Interviewer: We are discussing a 63-residue minibinder against a bacterial dTDP-4-dehydrorhamnose 3,5-epimerase.

Target sequence: MSTPRIDGIKGNWIEGVTVTPMRRICDERGKIMHLMKKTDPQFTEFGEVYISSGYPGIVKAWHIHKEMTLNNTCIVGMMKLVLFDGRDGSPTKGNLMECFMGEDNYIQVKIPPGISNGYKAYGDKLAMLVNCASMPHDPNELIYIDPFNNDIPYNWDVKHG

Starting binder: MSEEEKEEFKMFVEGLIRAARSLNKEELGEFRKWVKETMDRSGEYVYSVLQKIYDFLERRLSQ

Designer: Nothing here has been measured in a lab: the structures are computed, and each effect is called from how a structure prediction model scores the interface.

Interviewer: Take the starting design as the baseline, to be replaced whenever a variant is predicted to beat it. I wonder if you could help me understand the effect of A20→E + V46→E on how well the binder recognises the target.

Designer: A20 is on the binder's helix 1, just brushing the target's I51. V46 is on helix 3 with no lasting contact. Predicted recognition suffers badly, and the baseline stays. The model no longer places the binder reliably, so there are no new contacts to read. One possible reason is that two added negative charges suit neither the interface nor the binder's own fold, but the round can't say which one matters more.

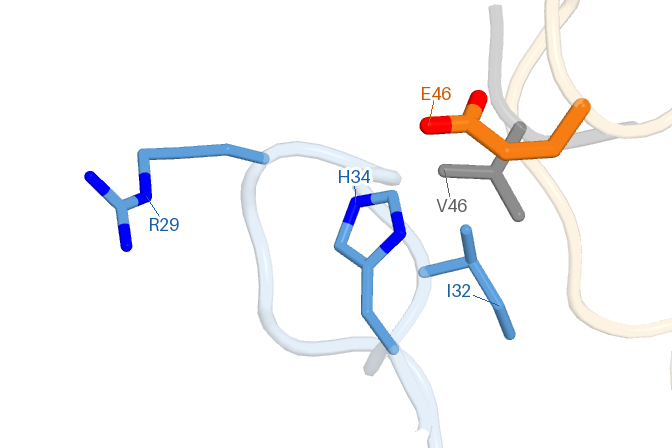
V46→E on the binder, with the old side chain in gray, the new one in orange and the target's R29, I32 and H34 in blue. These views use one predicted model apiece and draw its polar contacts as dashes; the text goes by what most predictions agree on, which may be fewer bonds.

Interviewer: Could you give me your best estimate of whether A19→Q + E27→I strengthens, weakens or preserves binding to the target?

Designer: A19, on helix 1, sits against the target's Y50 and I51. E27, on helix 2, lies against S53 and Y55 and hydrogen-bonds to both. The pair weakens binding, by this estimate, and by a lot. The baseline is unchanged, and again no trustworthy pose comes back. Isoleucine can't make the hydrogen bonds that glutamate made, and glutamine is bulkier than alanine. Either could contribute, and this round doesn't separate them.

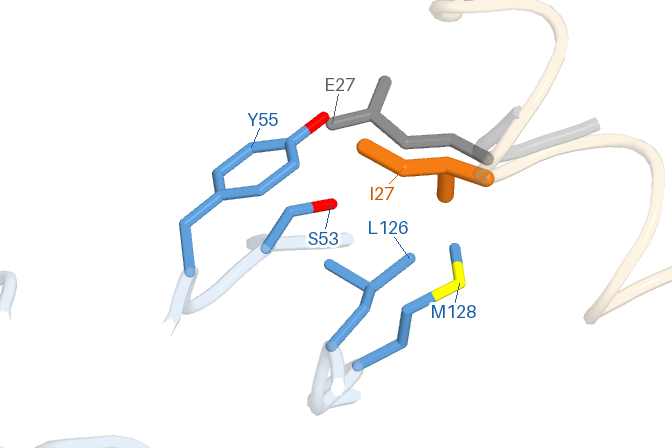
E27→I laid onto the earlier design's pose, near the target's S53, Y55, L126 and M128.

Interviewer: Will the target be bound less tightly after L16→T?

Designer: L16 is on helix 1, and its side chain rests on the target's V49, I51 and V130, all greasy residues. The prediction is yes, much less tightly. The baseline holds, and the model loses its confident placement. Threonine is smaller and partly polar, so it probably fills this hydrophobic spot poorly. As the only substitution in the round, it carries the whole effect.

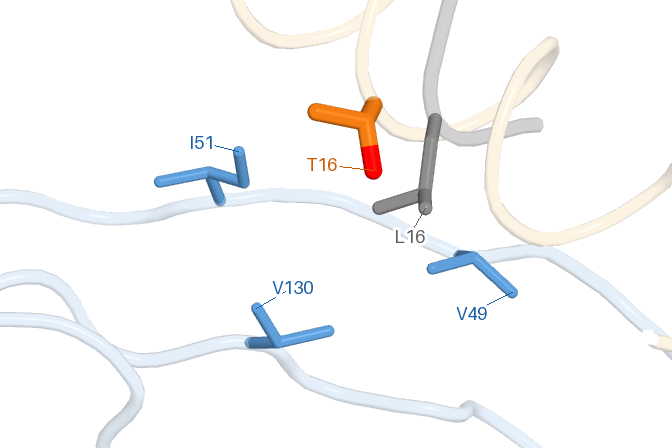
L16→T on helix 1 of the binder, facing the target's V49, I51 and V130.

Interviewer: Does F31→Y help or hurt? It adds only a hydroxyl group.

Designer: F31 is on helix 2, against the target's I51 and I75. The substitution hurts, according to the model, and severely. The baseline remains, with no dependable pose for the variant. Tyrosine keeps the ring, so the likely trouble is the added polar hydroxyl among hydrophobic neighbours. That is an inference, since there are no new contacts to check it against.

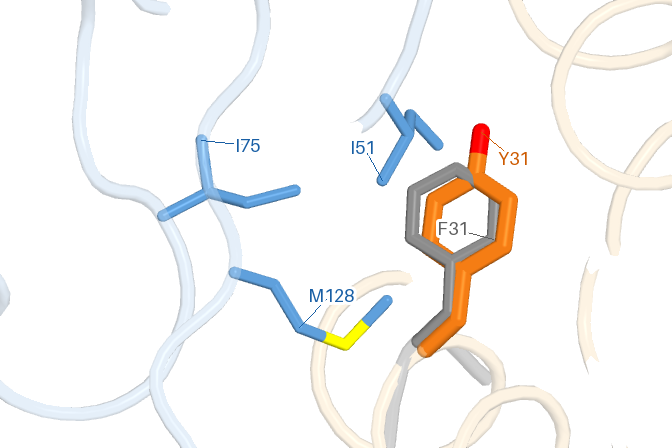
F31→Y on helix 2 of the binder, near the target's I51, I75 and M128.

Interviewer: Suppose W34→F + G43→D were present. Would this binder become a poorer binder of the target?

Designer: W34, on helix 2, leans on the target's I75. G43, in the loop before helix 3, only grazes C26. The expected answer is no, about as good as before, so the baseline isn't replaced. F34 still reaches I75, and D43 has no steady partner. Phenylalanine is also a large aromatic residue, which may be why it can stand in for tryptophan here.

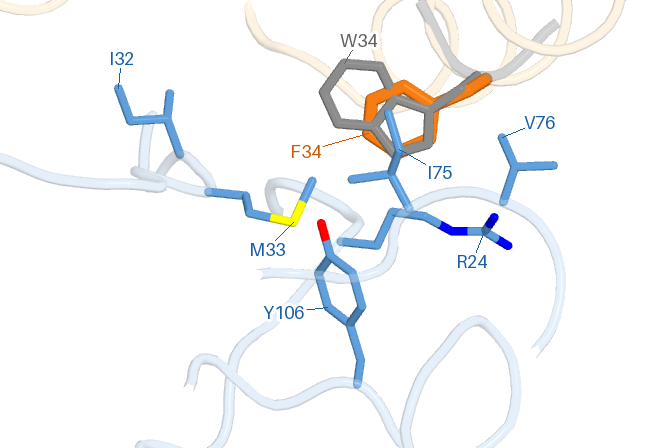
W34→F on helix 2 of the binder, with the target's R24, I32, M33, I75, V76 and Y106.

Interviewer: Describe the binding consequence of the E8→F + E37→R variant.

Designer: First, the old contacts. E8, on helix 1, lies along the target's K38. E37, on helix 2, forms a salt bridge with R24 but also sits close to E103, which has the same charge. The word is improvement, as predicted, and this variant becomes the new baseline.

Interviewer: What changes at the interface?

Designer: F8 now touches M36, K37, K38, F43 and F46, while R37 finds no steady partner. The whole pose shifts: F12 gains F46, W34 gains L35, and E27 loses its hydrogen bond to Y55. A large aromatic side chain plausibly suits that partly greasy patch better than a glutamate does, but the two substitutions came together, so the credit isn't settled.

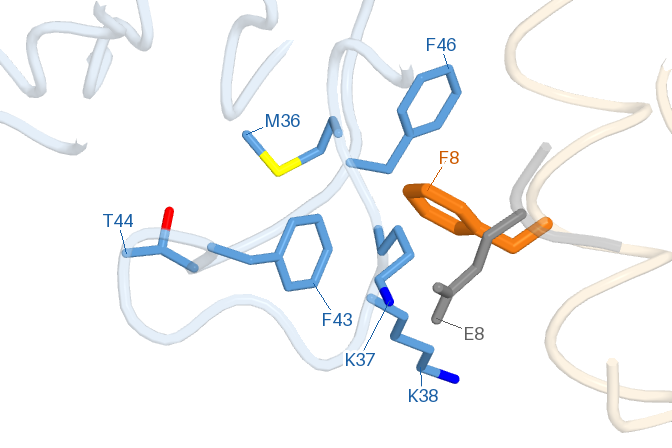
E8→F on helix 1 of the binder, with the target's M36, K37, K38, F43, T44 and F46.

Interviewer: I wonder if you could help me understand the effect of E27→T on how well the binder recognises the target.

Designer: In the new baseline, E27 still lies against the target's S53 and hydrogen-bonds to it. Recognition suffers heavily in the prediction, so the baseline stays. The binder's placement is no longer reliable. Threonine can hydrogen-bond too, but it is shorter and uncharged, so it may not replace what glutamate does here. This time position 27 is tested alone.

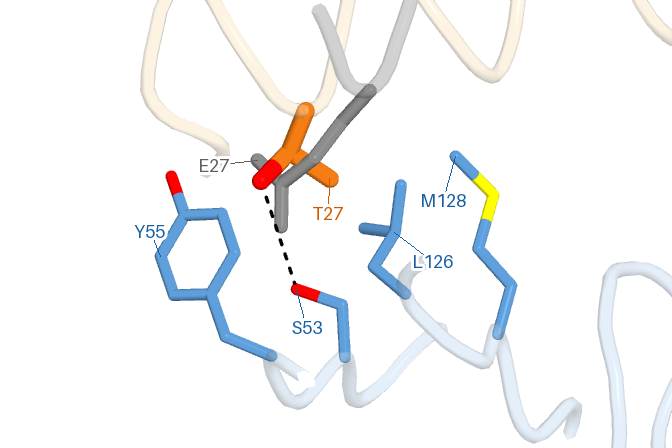
E27→T on helix 2 of the binder, near the target's S53, Y55, L126 and M128.

Interviewer: Could you give me your best estimate of whether E4→L + F31→E strengthens, weakens or preserves binding to the target?

Designer: E4, near the start of helix 1, has a salt bridge with the target's K38. F31 is still against I51 and I75. The estimate is that binding weakens greatly. The baseline is kept, and no credible pose emerges. Leucine can't pair with a lysine's charge, and a glutamate is a poor match for two isoleucines. Both changes look unfavourable on paper, but their shares can't be told apart.

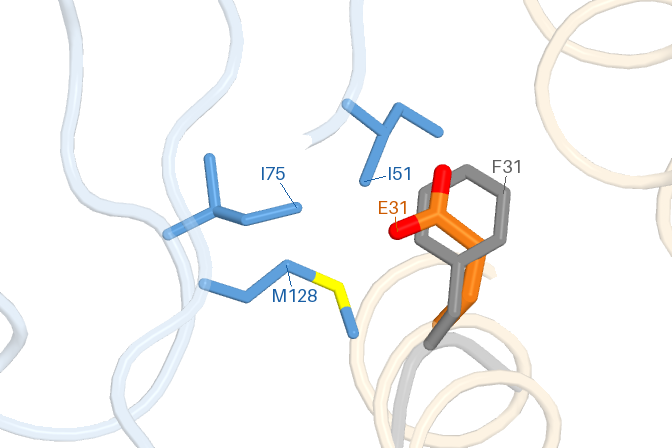
F31→E laid onto the earlier design's pose, near the target's I51, I75 and M128.

Interviewer: Will the target be bound less tightly after L16→M?

Designer: In this baseline, L16 touches the target's L35 and V49. Yes, less tightly, the model predicts, though without the collapse seen with threonine. The baseline stands. M16 keeps L35 but loses V49. Methionine is hydrophobic too, so greasiness alone doesn't seem to be enough; the shape of leucine may fit better.

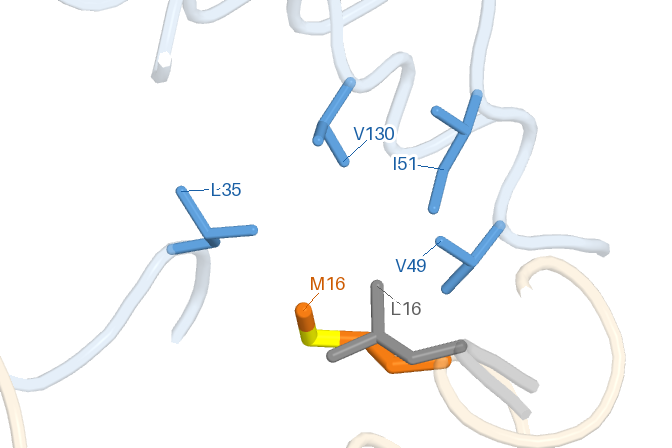
L16→M on helix 1 of the binder, with the target's L35, V49, I51 and V130.

Interviewer: Does E30→A help or hurt?

Designer: E30 is on helix 2, lying against the target's V76 and L126. The substitution helps, by prediction, and the variant becomes the baseline. A30 keeps V76 and gives up L126, while E27 regains its hydrogen bond to Y55. The probable reason is that a charged side chain gains little beside two hydrophobic residues, so a small, neutral one sits there more comfortably.

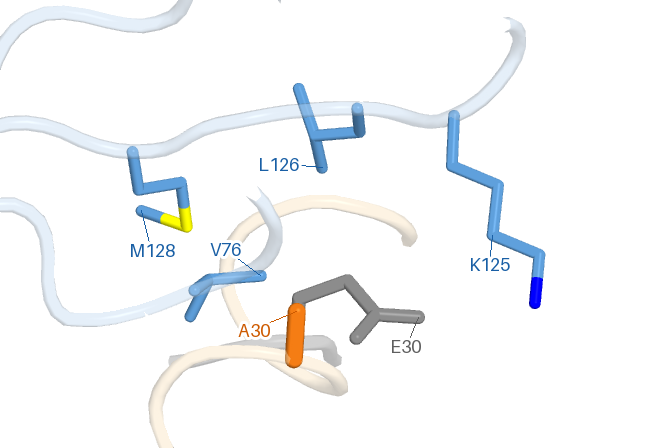
E30→A on helix 2 of the binder, near the target's V76, K125, L126 and M128.

Interviewer: Suppose E4→R were present. Would this binder become a poorer binder of the target?

Designer: E4 still holds its salt bridge with the target's K38. The predicted answer is yes, a poorer one, so the baseline doesn't change. R4 has no steady contact, and F12 loses its touch on F46. Arginine and lysine are both positive, so an attraction has probably been swapped for a repulsion.

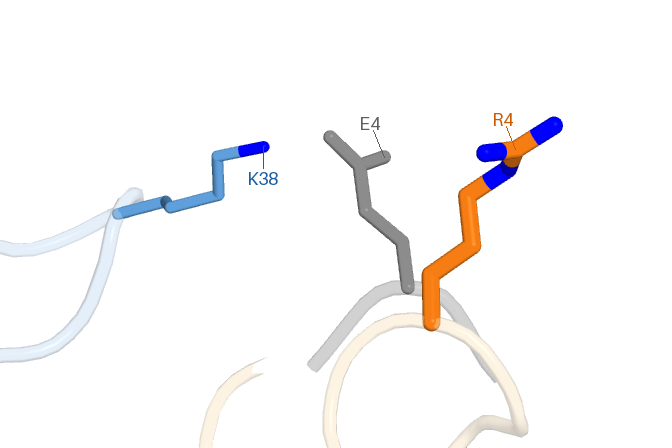
E4→R near the start of helix 1 of the binder, with the target's K38.

Interviewer: Describe the binding consequence of the R41→E + V46→Q variant.

Designer: R41, at the end of helix 2, only skims the target's I25. V46, on helix 3, rests on I32. Improvement, the model expects, and this pair is carried forward as the baseline. E41 now forms a salt bridge with R24, while Q46 makes just light contact with I32 and H34. The new charge pairing is a reasonable explanation, but the effect of Q46 was never isolated.

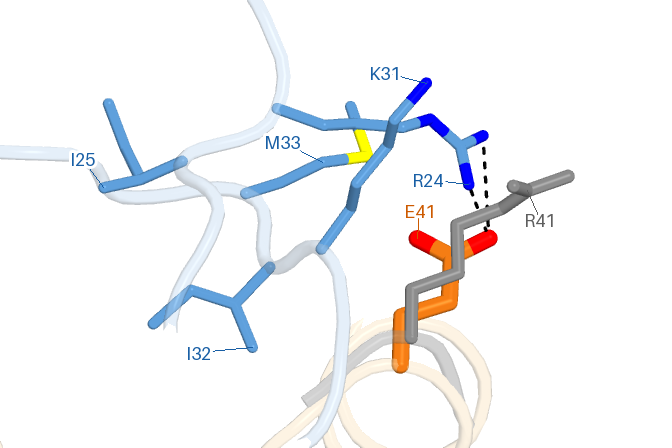
R41→E at the end of helix 2 of the binder, with the target's R24, I25, K31, I32 and M33.

Interviewer: I wonder if you could help me understand the effect of F8→Y + F12→V on how well the binder recognises the target.

Designer: F8 covers the target's M36, K37, K38, F43 and F46. F12, one turn further along helix 1, touches L35, M36, F46, V49 and C132. Recognition suffers, by prediction, and the baseline stays. Y8 keeps most of its contacts, losing K38, but V12 is left with only F46. F9 also loses H34, while L16 gains I51 and V130. Valine's smaller size probably accounts for the contacts lost at position 12, though tyrosine may share the blame.

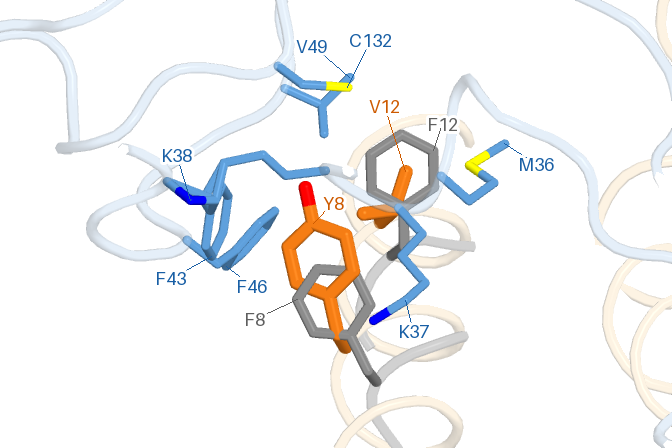
F8→Y and F12→V on helix 1 of the binder, with the target's M36, K37, K38, F43, F46, V49 and C132.

Interviewer: Could you give me your best estimate of whether E44→A strengthens, weakens or preserves binding to the target?

Designer: E44, on helix 3, has no steady contact with the target. Binding is preserved, by this estimate, and the baseline is left as it is. A44 has no steady contact either, which fits: there was little at the interface to lose.

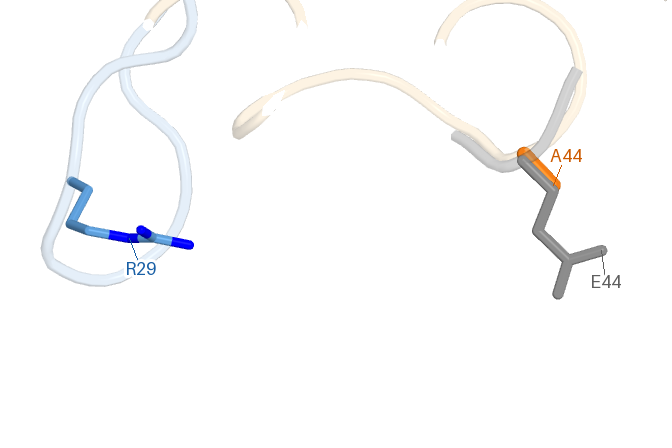
E44→A on helix 3 of the binder, with the target's R29.

Interviewer: Will the target be bound less tightly after F8→N + E44→P?

Designer: F8 has the same five neighbours as before, and E44 still has none. Yes, less tightly, according to the prediction, so the baseline stays. N8 keeps only M36, P44 touches nothing steadily, and F9 loses H34. There are gains as well: L16 reaches V130, and the side chain of Q46 hydrogen-bonds to the backbone of R29. Asparagine is small and polar, a likely poor substitute for phenylalanine, but a proline in helix 3 could also disturb the fold.

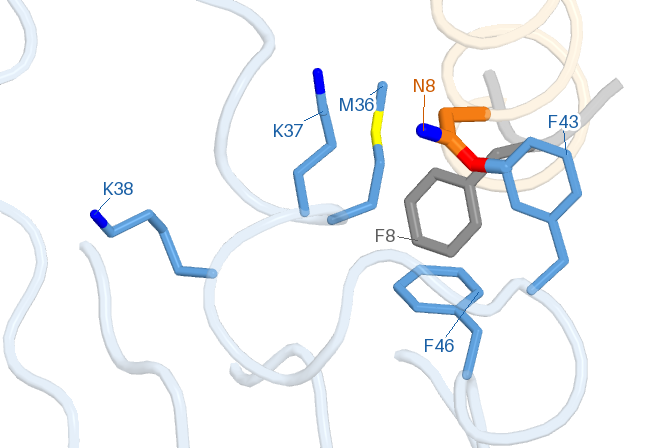
F8→N on helix 1 of the binder, with the target's M36, K37, K38, F43 and F46.

Interviewer: Does L16→F + A19→P help or hurt?

Designer: L16 sits on the target's V49, and A19 on Y50 and I51. The pair hurts, in the model's view, and the baseline is retained. F16 actually touches more of the target, namely L35, V49, I51 and V130, while P19 keeps only I51 and E27 loses M128. The contacts at position 16 therefore don't explain the result. Proline tends to disrupt helices, which is a possible cause, but the round doesn't prove it.

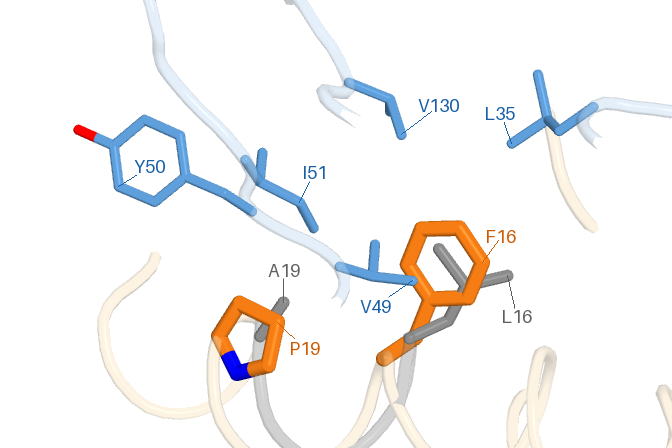
L16→F and A19→P on helix 1 of the binder, with the target's L35, V49, Y50, I51 and V130.

Interviewer: Which design stands as the overall best?

Designer: The baseline from the R41→E + V46→Q round. It carries E8→F, E37→R, E30→A, R41→E and V46→Q, and is predicted to be far better than the start. In its final pose, R37 forms a salt bridge with the target's E103.

Final design: MSEEEKEFFKMFVEGLIRAARSLNKEELGAFRKWVKRTMDESGEYQYSVLQKIYDFLERRLSQ

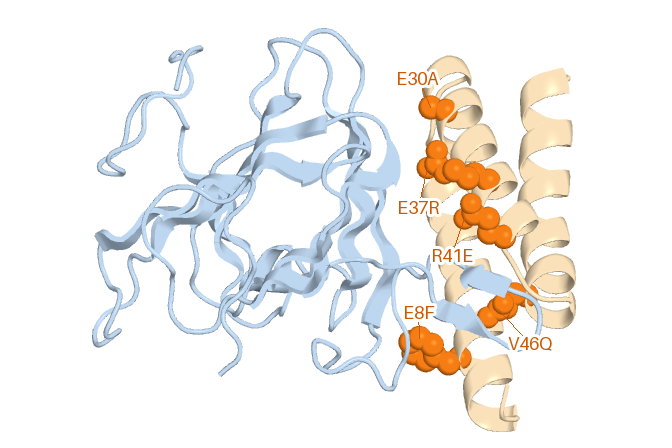
The whole final complex, with the target in pale blue, the binder in pale orange and the side chains that differ from the start as orange spheres.

Interviewer: What does this target want from a binder?

Designer: The predictions favor a greasy core with charges placed around it. Position 16 wants leucine: threonine and methionine each fare worse alone, and phenylalanine does so alongside a proline. Position 31 wants phenylalanine, since even tyrosine is heavily penalised. Position 8 seems to want a large aromatic side chain over M36, F43 and F46, and position 12 probably wants one too, though both were only tested in pairs.

Interviewer: And the polar positions?

Designer: Keep glutamate at 27, by S53 and Y55, and a negative charge at 4, facing K38. Glutamate at 41 suits R24, and arginine at 37 can pair with E103, though each arrived with a partner. At 30, small and neutral beats charged. Alanine at 19 looks worth keeping, but its replacements were never tested alone. Position 34 appears to accept phenylalanine for tryptophan, and 44 accepts alanine. What to avoid is polar groups in the greasy core, like charges facing each other, and proline within a helix, this last on weaker evidence.